Antibody variants against a DUF3319 domain-containing protein

The target is a DUF3319 domain-containing protein, or one domain of it: MAAATYRGFTLKTAGNSTDVWQVQIKNHTLSGSMPAVKKSIDWFCDTANIIDPKEFGSLGNKKETEGSPVQEDFHGYTLKNDNGNPNEWYCFFNGKLIKGGKLAMQKHIEAYLIAKQKAEQQQKK

The starting antibody Fv, numbered sequentially along each chain, is: VH: QVQLVQSGAEVKKPGASVKVSCKASGYEFTDSLINWVRQAPGQGLEWMGEISIAVGLIAYDEKFQGRVTMTRDTSISTAYMELSRLRSDDTAVYYCARTDILDGTSIDYWGQGTTVTVSS VL: DIQMTQSPSFLSASVGDRVTITCRASQSINNSLAWYQQKPEKAPKRLIYKASTLASGVPSRFSGSGSGTEFTLTISSLQPEDFATYYCQQGFQPPLTFGQGTKLEIK

The predicted pose of the binder on its target:
């Protein structure tokens, strides 16, 4: 059994597997590849939300030969891209995980903020 | 009041395509997402995908990826769902369903549904 | 995908009864859960969103509670118009998924 520490969490391999890692977050045991488990830890630390490591599988896995993950802040929202694919940006937005192209995400966030401003102004009248 | 009015029932043969329309009224169309949800006879609800009306950001259920196309025309406040390569198990009622952009997690208004029957 | 499991699948009750329907998610969805009512040959209608917020125009006898993986819908005093099928739905991440439904019938 191998072990590692990441952001204050202890990660352990599951049984005889060297490719399946586990971590305990609150009352949840999360399992997956080391990169996927780290993404779940990062998301929990950043947002207090728990996301199953297998859900990051739809975003593709980071390859060792790819560049560092890219992170961008936009109006208080964190947009991440782990593999450089322009269509695999992701963001936890308004209680929901969205994914896709960065520009489309930014425009969606802008539309939300405009609608929020309109709703607040209507309430004051 | 918010209304979503869908196009009428369709009878199709296997291999054909169907395009269902959903006309919105009573609110600012661009302040919403439109979901498409289907319900086979006697079965539960199945989410197919969503489109952000303001910008066209789309998410499809993987089950329908490659067969479904969701579009919208903001000039006439209308969303569309097209399902291709139809088969008999696509027989269902198809709903368009609004999510307010201010709460992106649930559906607050539903269309009346469009029955699509796929038979030989 | 996040699996949503409702219980019971069928419930028989009388007017005036207190009814509780439960919904379990296969992983945490925080409070991103909604409840819908569907009558035969009609579109669903939202009752509750964000786990416990009552939708506009829905009678106060409906209430929701829970967070994480366990959620409940409660009808405090069943009325004749409440006999329907009820669905929970997670809105935490795509694909959005529904419970299999709970059919509430008159006893």
């Amino acid at each position: 059994m191998a072990a590692a520490t990441y952001r204050g969490f202890t990660l352990k391999t599951a049984g005889n597997s060297t490719d399946v890692w586990q971590v305990q977050i609150k009352n949840h045991t999360l399992s997956g590849s080391m990169p996927a488990v780290k993404k779940s830890i990062d998301w929990f630390c950043d947002t207090a939300n728990i996301i199953d490591p297998k859900e990051f599988g739809s975003l593709g896995n980071k390859k060792e030969t790819e560049g560092s993950p890219v992170q961008e802040d936009f109006h208080g929202y964190t947009l991440k891209n782990d593999n450089g694919n322009p269509n695999e940006w992701y963001c936890f937005f308004n209680g929901k995980l969205i994914k896709g192209g960065k520009l489309a995400m930014q425009k969606h966030i802008e539309a939300y903020l405009i609608a929020k401003q309109k709703a607040e102004q209507q309430q004051k009248k | 009041q918010v209304q979503l009015v869908q196009s009428g029932a369709e009878v199709k043969k296997p291999g054909a395509s169907v395009k269902v329309s959903c006309k919105a009224s009573g609110y600012e169309f661009t302040d919403s997402l439109i979901n498409w949800v289907r319900q086979a006879p006697g079965q539960g609800l199945e989410w197919m995908g969503e489109i952000s009306i303001a910008v066209g950001l789309i998410a499809y259920d993987e089950k329908f990826q490659g067969r479904v196309t969701m579009t919208r025309d903001t000039s006439i406040s209308t969303a569309y769902m097209e399902l291709s390569r139809l088969r008999s198990d696509d027989t269902a009622v198809y709903y368009c369903a609004r999510t307010d952009i201010l709460d992106g997690t649930s559906i607050d208004y539903w269309g009346q549904g469009t029955t699509v029957t796929v038979s030989s | 995908d996040i699996q949503m499991t409702q219980s019971p699948s069928f419930l028989s009750a009388s007017v005036g009864d207190r009814v509780t329907i439960t919904c379990r998610a296969s992983q945490s969805i925080n409070n991103s859960l909604a409840w819908y009512q569907q009558k035969p040959e009609k579109a669903p209608k939202r009752l509750i969103y964000k786990a416990s917020t009552l939708a506009s125009g829905v009678p106060s006898r409906f209430s929701g509670s829970g967070s994480g993986t366990e959620f409940t819908l409660t009808i405090s005093s069943l009325q004749p118009e409440d006999f329907a099928t009820y669905y929970c739905q997670q809105g935490f991440q795509p694909p959005l998924t529904f419970g299999q439904g709970t059919k509430l019938e008159i006893k």

All structures and binding changes here are computed predictions, not experimental observations.

1. What happens with H:I101→D in the heavy chain and L:F92→L in the light chain? H:I101, in CDR-H3, rests against target H108, A111 and Y112 (target residues take no prefix). L:F92, in CDR-L3, touches target I51 and F92 and shares a backbone hydrogen bond with L97. The variant is far less likely to bind, by the model, and cannot be placed reliably. Burying a charge is probably costly, though the lost aromatic ring may matter too.

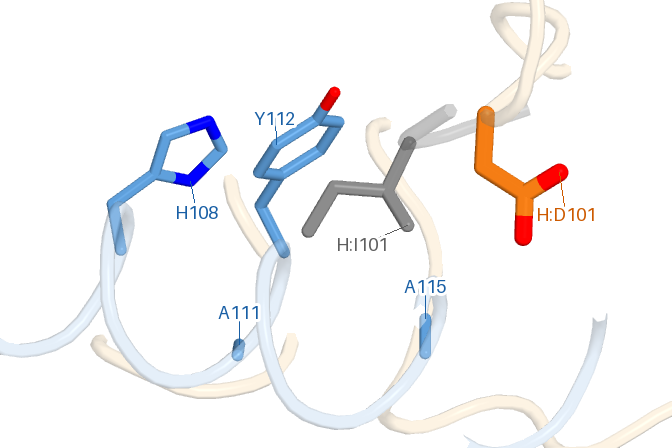
H:I101→D on the earlier pose, with the old side chain gray, the new one orange and target H108, A111, Y112 and A115 blue. Dashes in these pictures mark polar contacts in a single prediction; only those that persist from model to model count as bonds in the text.

2. What about H:I101→L and L:F92→T at the same sites, plus H:L57→H in CDR-H2, where leucine grazes K99 and A104? The modelled interaction gets far weaker, with no dependable pose. Threonine probably cannot match phenylalanine's packing, but any of the three replacements could contribute.

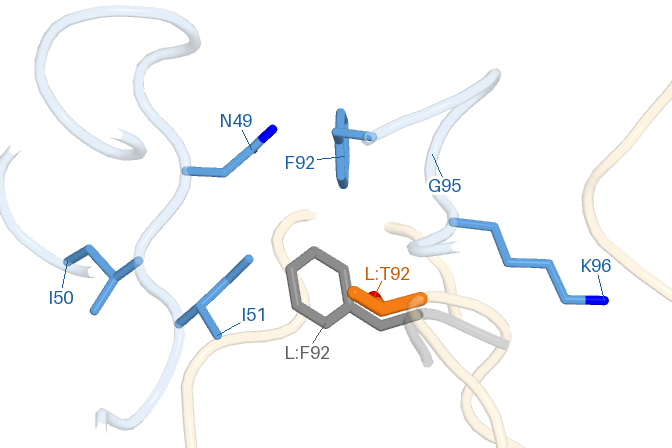
L:F92→T on the earlier pose, near target N49, I50, I51, F92, G95 and K96.

3. How do H:E50→Q and L:P94→E fare? H:E50, in CDR-H2, forms a salt bridge with K96, and L:P94, in CDR-L3, leans on that lysine. This is expected to be a much weaker binder, and its placement is uncertain. A nearby glutamate apparently cannot stand in for the original, or does harm of its own.

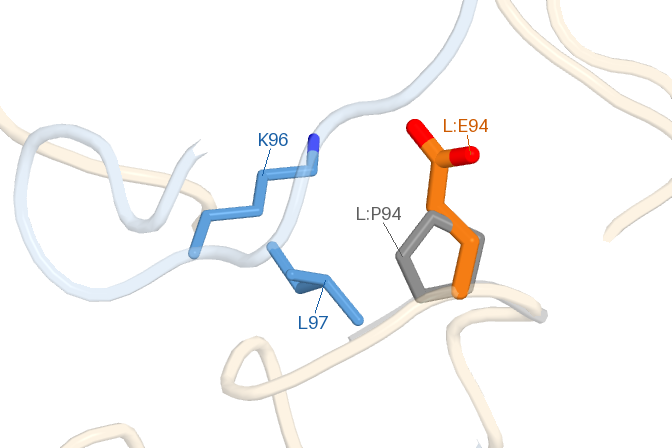
L:P94→E on the earlier pose, beside target K96 and L97.

4. What if L:P94→G is paired with H:S52→N, replacing a CDR-H2 serine that hydrogen-bonds to H108? The modelled interaction gets weaker. No trustworthy pose emerges to explain why, although glycine may loosen a loop that proline stiffens.

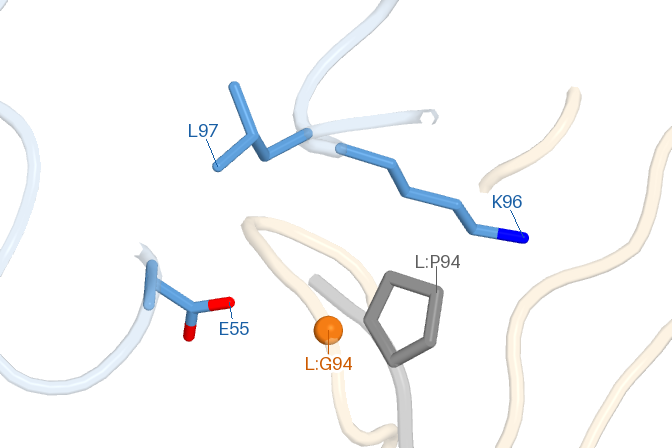
L:P94→G, with target E55, K96 and L97.

5. What does H:L102→A do alone? This CDR-H3 leucine lies against Y112, A115 and K116, while its backbone hydrogen-bonds to N94. By the model, the variant is less likely to bind, and its pose is unsettled. Alanine offers the same backbone groups, so lost hydrophobic contact with the target helix is the likely cause.

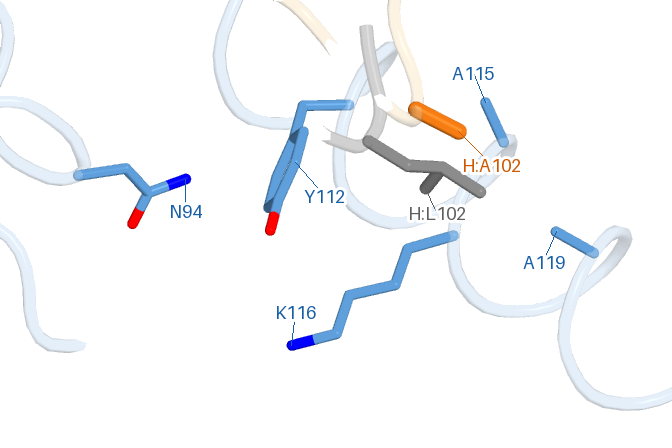
H:L102→A, among target N94, Y112, A115, K116 and A119.

6. Still working from the starting design, what follows from H:L33→Y, H:S52→L and L:P94→N? H:L33, in CDR-H1, touches H108, H:S52 hydrogen-bonds to it, and L:P94 contacts K96. The modelled interaction gets far stronger, and all three replacements carry forward in the best design so far. H:Y33 and H:L52 both press against H108, the tyrosine also hydrogen-bonding to it, and L:N94 hydrogen-bonds to K96. The pose shifts: H:I101 gains a backbone bond to target N94, H:V55 and H:I101 leave H108, and H:G104 loses its backbone bond to K96. Enclosing the histidine and giving the lysine a polar partner plausibly both help.

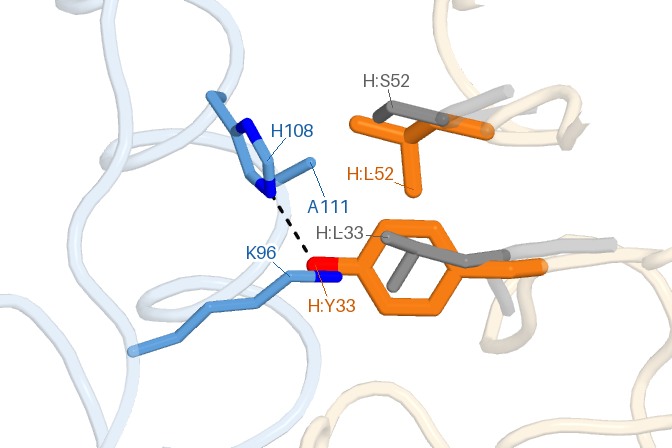
H:L33→Y and H:S52→L, with target K96, H108 and A111.

7. Where do H:D31→E and L:N94→I take this design? H:D31, in CDR-H1, touches A115 and forms a salt bridge with K118, while L:N94 bonds to K96. The result is expected to be a far weaker binder. H:E31 keeps both contacts, whereas L:I94 only brushes E55 and K96. That points to the lost hydrogen bond, though this round does not isolate it.

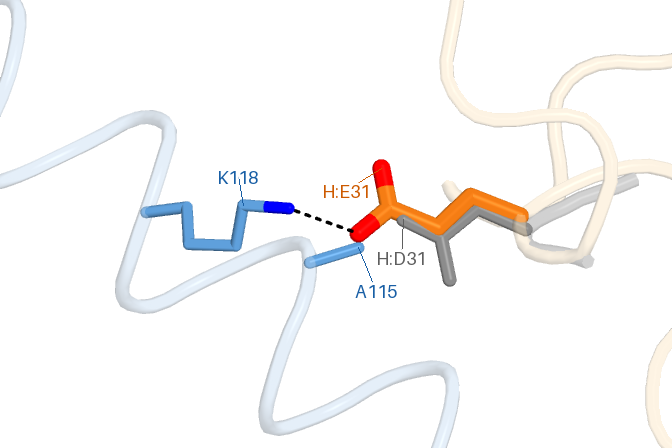
H:D31→E beside target A115 and K118, with the old binder laid onto the new pose.

8. How does H:Y33→S play out, given that the tyrosine touches and hydrogen-bonds to H108? The modelled interaction gets weaker. Serine makes no lasting contact, and as the pose shifts, H:L57 loses contact with H108 and H:I101 loses its bond to target N94. A hydroxyl seems insufficient without the ring's reach and surface.

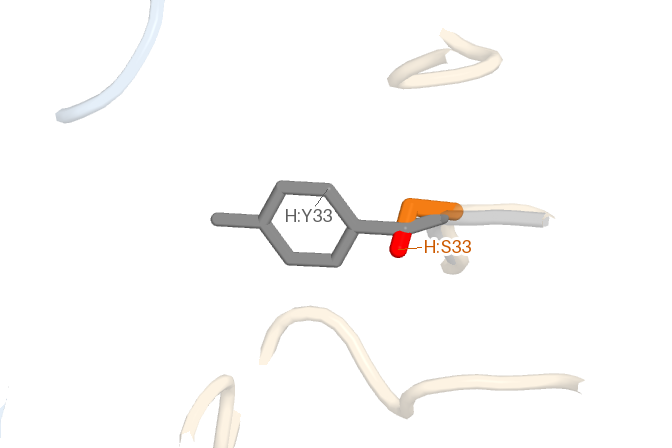
H:Y33→S, with the old binder laid onto the new pose and no target residue close enough to draw.

9. And L:Q93→W, at a CDR-L3 glutamine that now only skims K96, L97 and K99? By the model, this variant is far less likely to bind than the best design so far. It finds no convincing pose, perhaps because even a lightly engaged position can lack room for tryptophan.

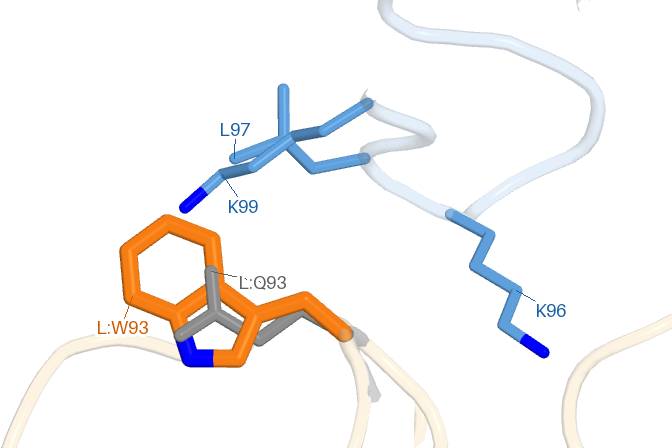
L:Q93→W on the earlier pose, near target K96, L97 and K99.

10. What comes of combining H:D31→Y, H:I101→F and H:T105→D? H:D31 pairs with K118, H:I101 sits against A111 and Y112, and H:T105, in CDR-H3, touches G95. The modelled interaction gets much weaker, leaving the placement unclear. A lost salt bridge, crowding at the helix and an unpartnered charge are all possible causes.

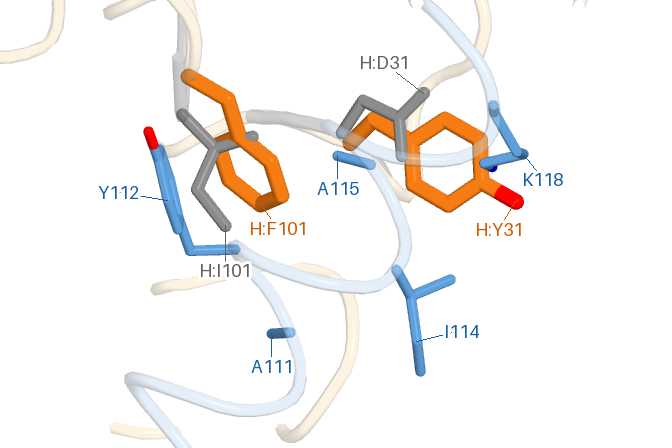
H:I101→F and H:D31→Y on the earlier pose, with target A111, Y112, I114, A115 and K118.

11. How about H:I101→L, L:S32→L and L:F92→L? H:I101 meets A111 and Y112, L:S32 in CDR-L1 hydrogen-bonds to the G95 backbone, and L:F92 lies against target F92 and L97. This variant is expected to be a far weaker binder. H:L101 keeps that packing and adds A115, but both light-chain leucines scarcely reach the target. The H:E50 salt bridge and H:T105 contact vanish, while bonds form from H:G104 to K96 and L:Q93 to E55. The light-chain replacements look the likelier cause, since leucine offers neither hydroxyl nor ring.

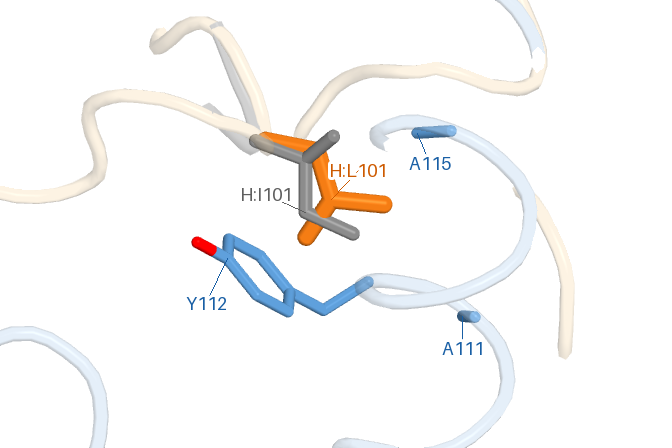
H:I101→L near target A111, Y112 and A115, with the old binder laid onto the new pose.

12. What do H:L57→I, H:L102→Y and L:F92→E bring? H:L57 contacts A104 and H108, H:L102 covers Y112, A115 and K116, and L:F92 meets target F92 and L97. Binding is far less likely, by the model, and no firm pose results. Glutamate probably suits that nonpolar patch poorly, though the reshaped heavy-chain residues may also misfit.

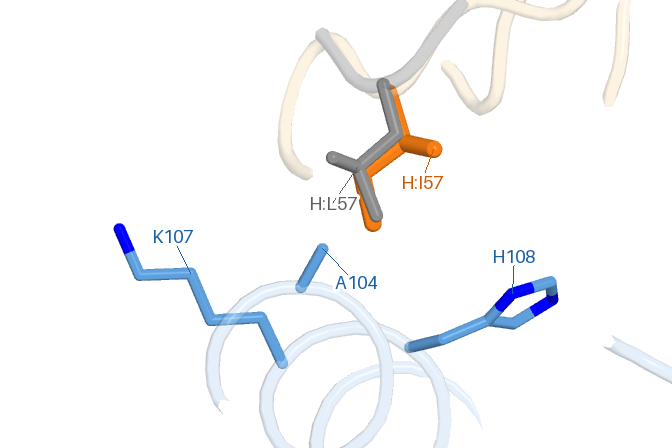
H:L57→I on the earlier pose, beside target A104, K107 and H108.

13. What is the effect of H:E28→T in CDR-H1 and L:L96→Y in CDR-L3, where the old residues just graze K118 and K96, respectively? The variant is expected to be a stronger binder, and both replacements are kept. The new side chains still only graze those lysines, so their direct contacts do not explain the gain. K96 trades its salt bridge with H:E50 for hydrogen bonds to H:Y33 and the H:G104 backbone, suggesting an indirect effect.

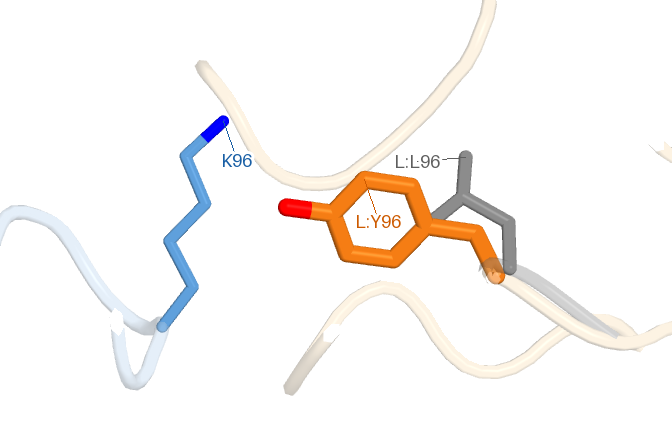
L:L96→Y, next to target K96.

14. What happens with H:G104→I, at a CDR-H3 glycine whose backbone bonds to K96? The modelled interaction gets stronger, and the replacement stays. Isoleucine gives up that bond but nestles against target F93, N94 and K96, probably filling space that glycine leaves empty. The H:E50 salt bridge returns, H:L52 reaches A111 and L:Q27 touches D52, while the bonds from H:Y33 to K96 and H:I101 to target N94 disappear.

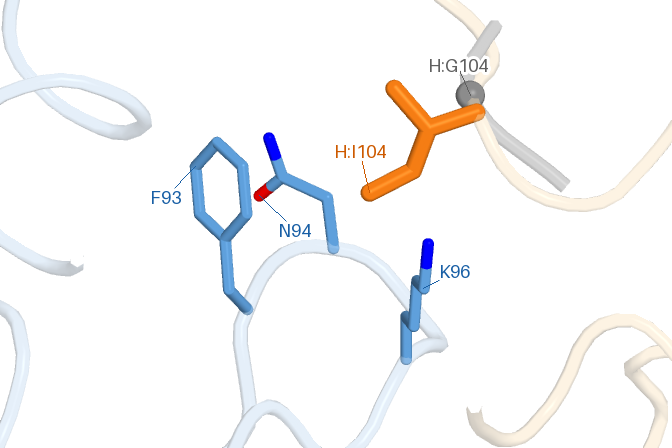
H:G104→I among target F93, N94 and K96, with the old binder laid onto the new pose.

The best design overall carries H:E28→T, H:L33→Y, H:S52→L, H:G104→I, L:P94→N and L:L96→Y. Its interface is confidently predicted, and it is expected to be a far stronger binder than the start: VH: QVQLVQSGAEVKKPGASVKVSCKASGYTFTDSYINWVRQAPGQGLEWMGEILIAVGLIAYDEKFQGRVTMTRDTSISTAYMELSRLRSDDTAVYYCARTDILDITSIDYWGQGTTVTVSS VL: DIQMTQSPSFLSASVGDRVTITCRASQSINNSLAWYQQKPEKAPKRLIYKASTLASGVPSRFSGSGSGTEFTLTISSLQPEDFATYYCQQGFQNPYTFGQGTKLEIK

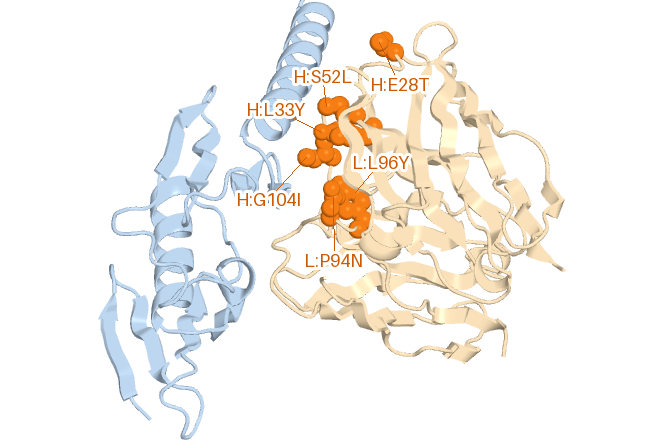
The final complex, with the target pale blue, the binder pale orange and side chains that differ from the start as orange spheres.

So what does this target want? Along the helix from A104 to K118, the predictions favor tyrosine at H:33 against H108, aliphatic side chains at H:52, H:57, H:101 and H:102, and an acid at H:31 facing K118. Along target F92 to L97, they favor phenylalanine at L:92, isoleucine at H:104 and a small hydrogen-bond donor at L:32. They also favor polar partners around K96: in the final model, H:E50 supplies a salt bridge, while L:N94 and L:Y96 supply hydrogen bonds.

The predictions argue against shrinking H:Y33 or H:L102, and against tryptophan at L:93. Less certainly, because these replacements come only in combinations, they disfavor a charge at H:101, losing the ring at L:92, neutralizing H:E50 and putting a nonpolar residue in place of L:N94.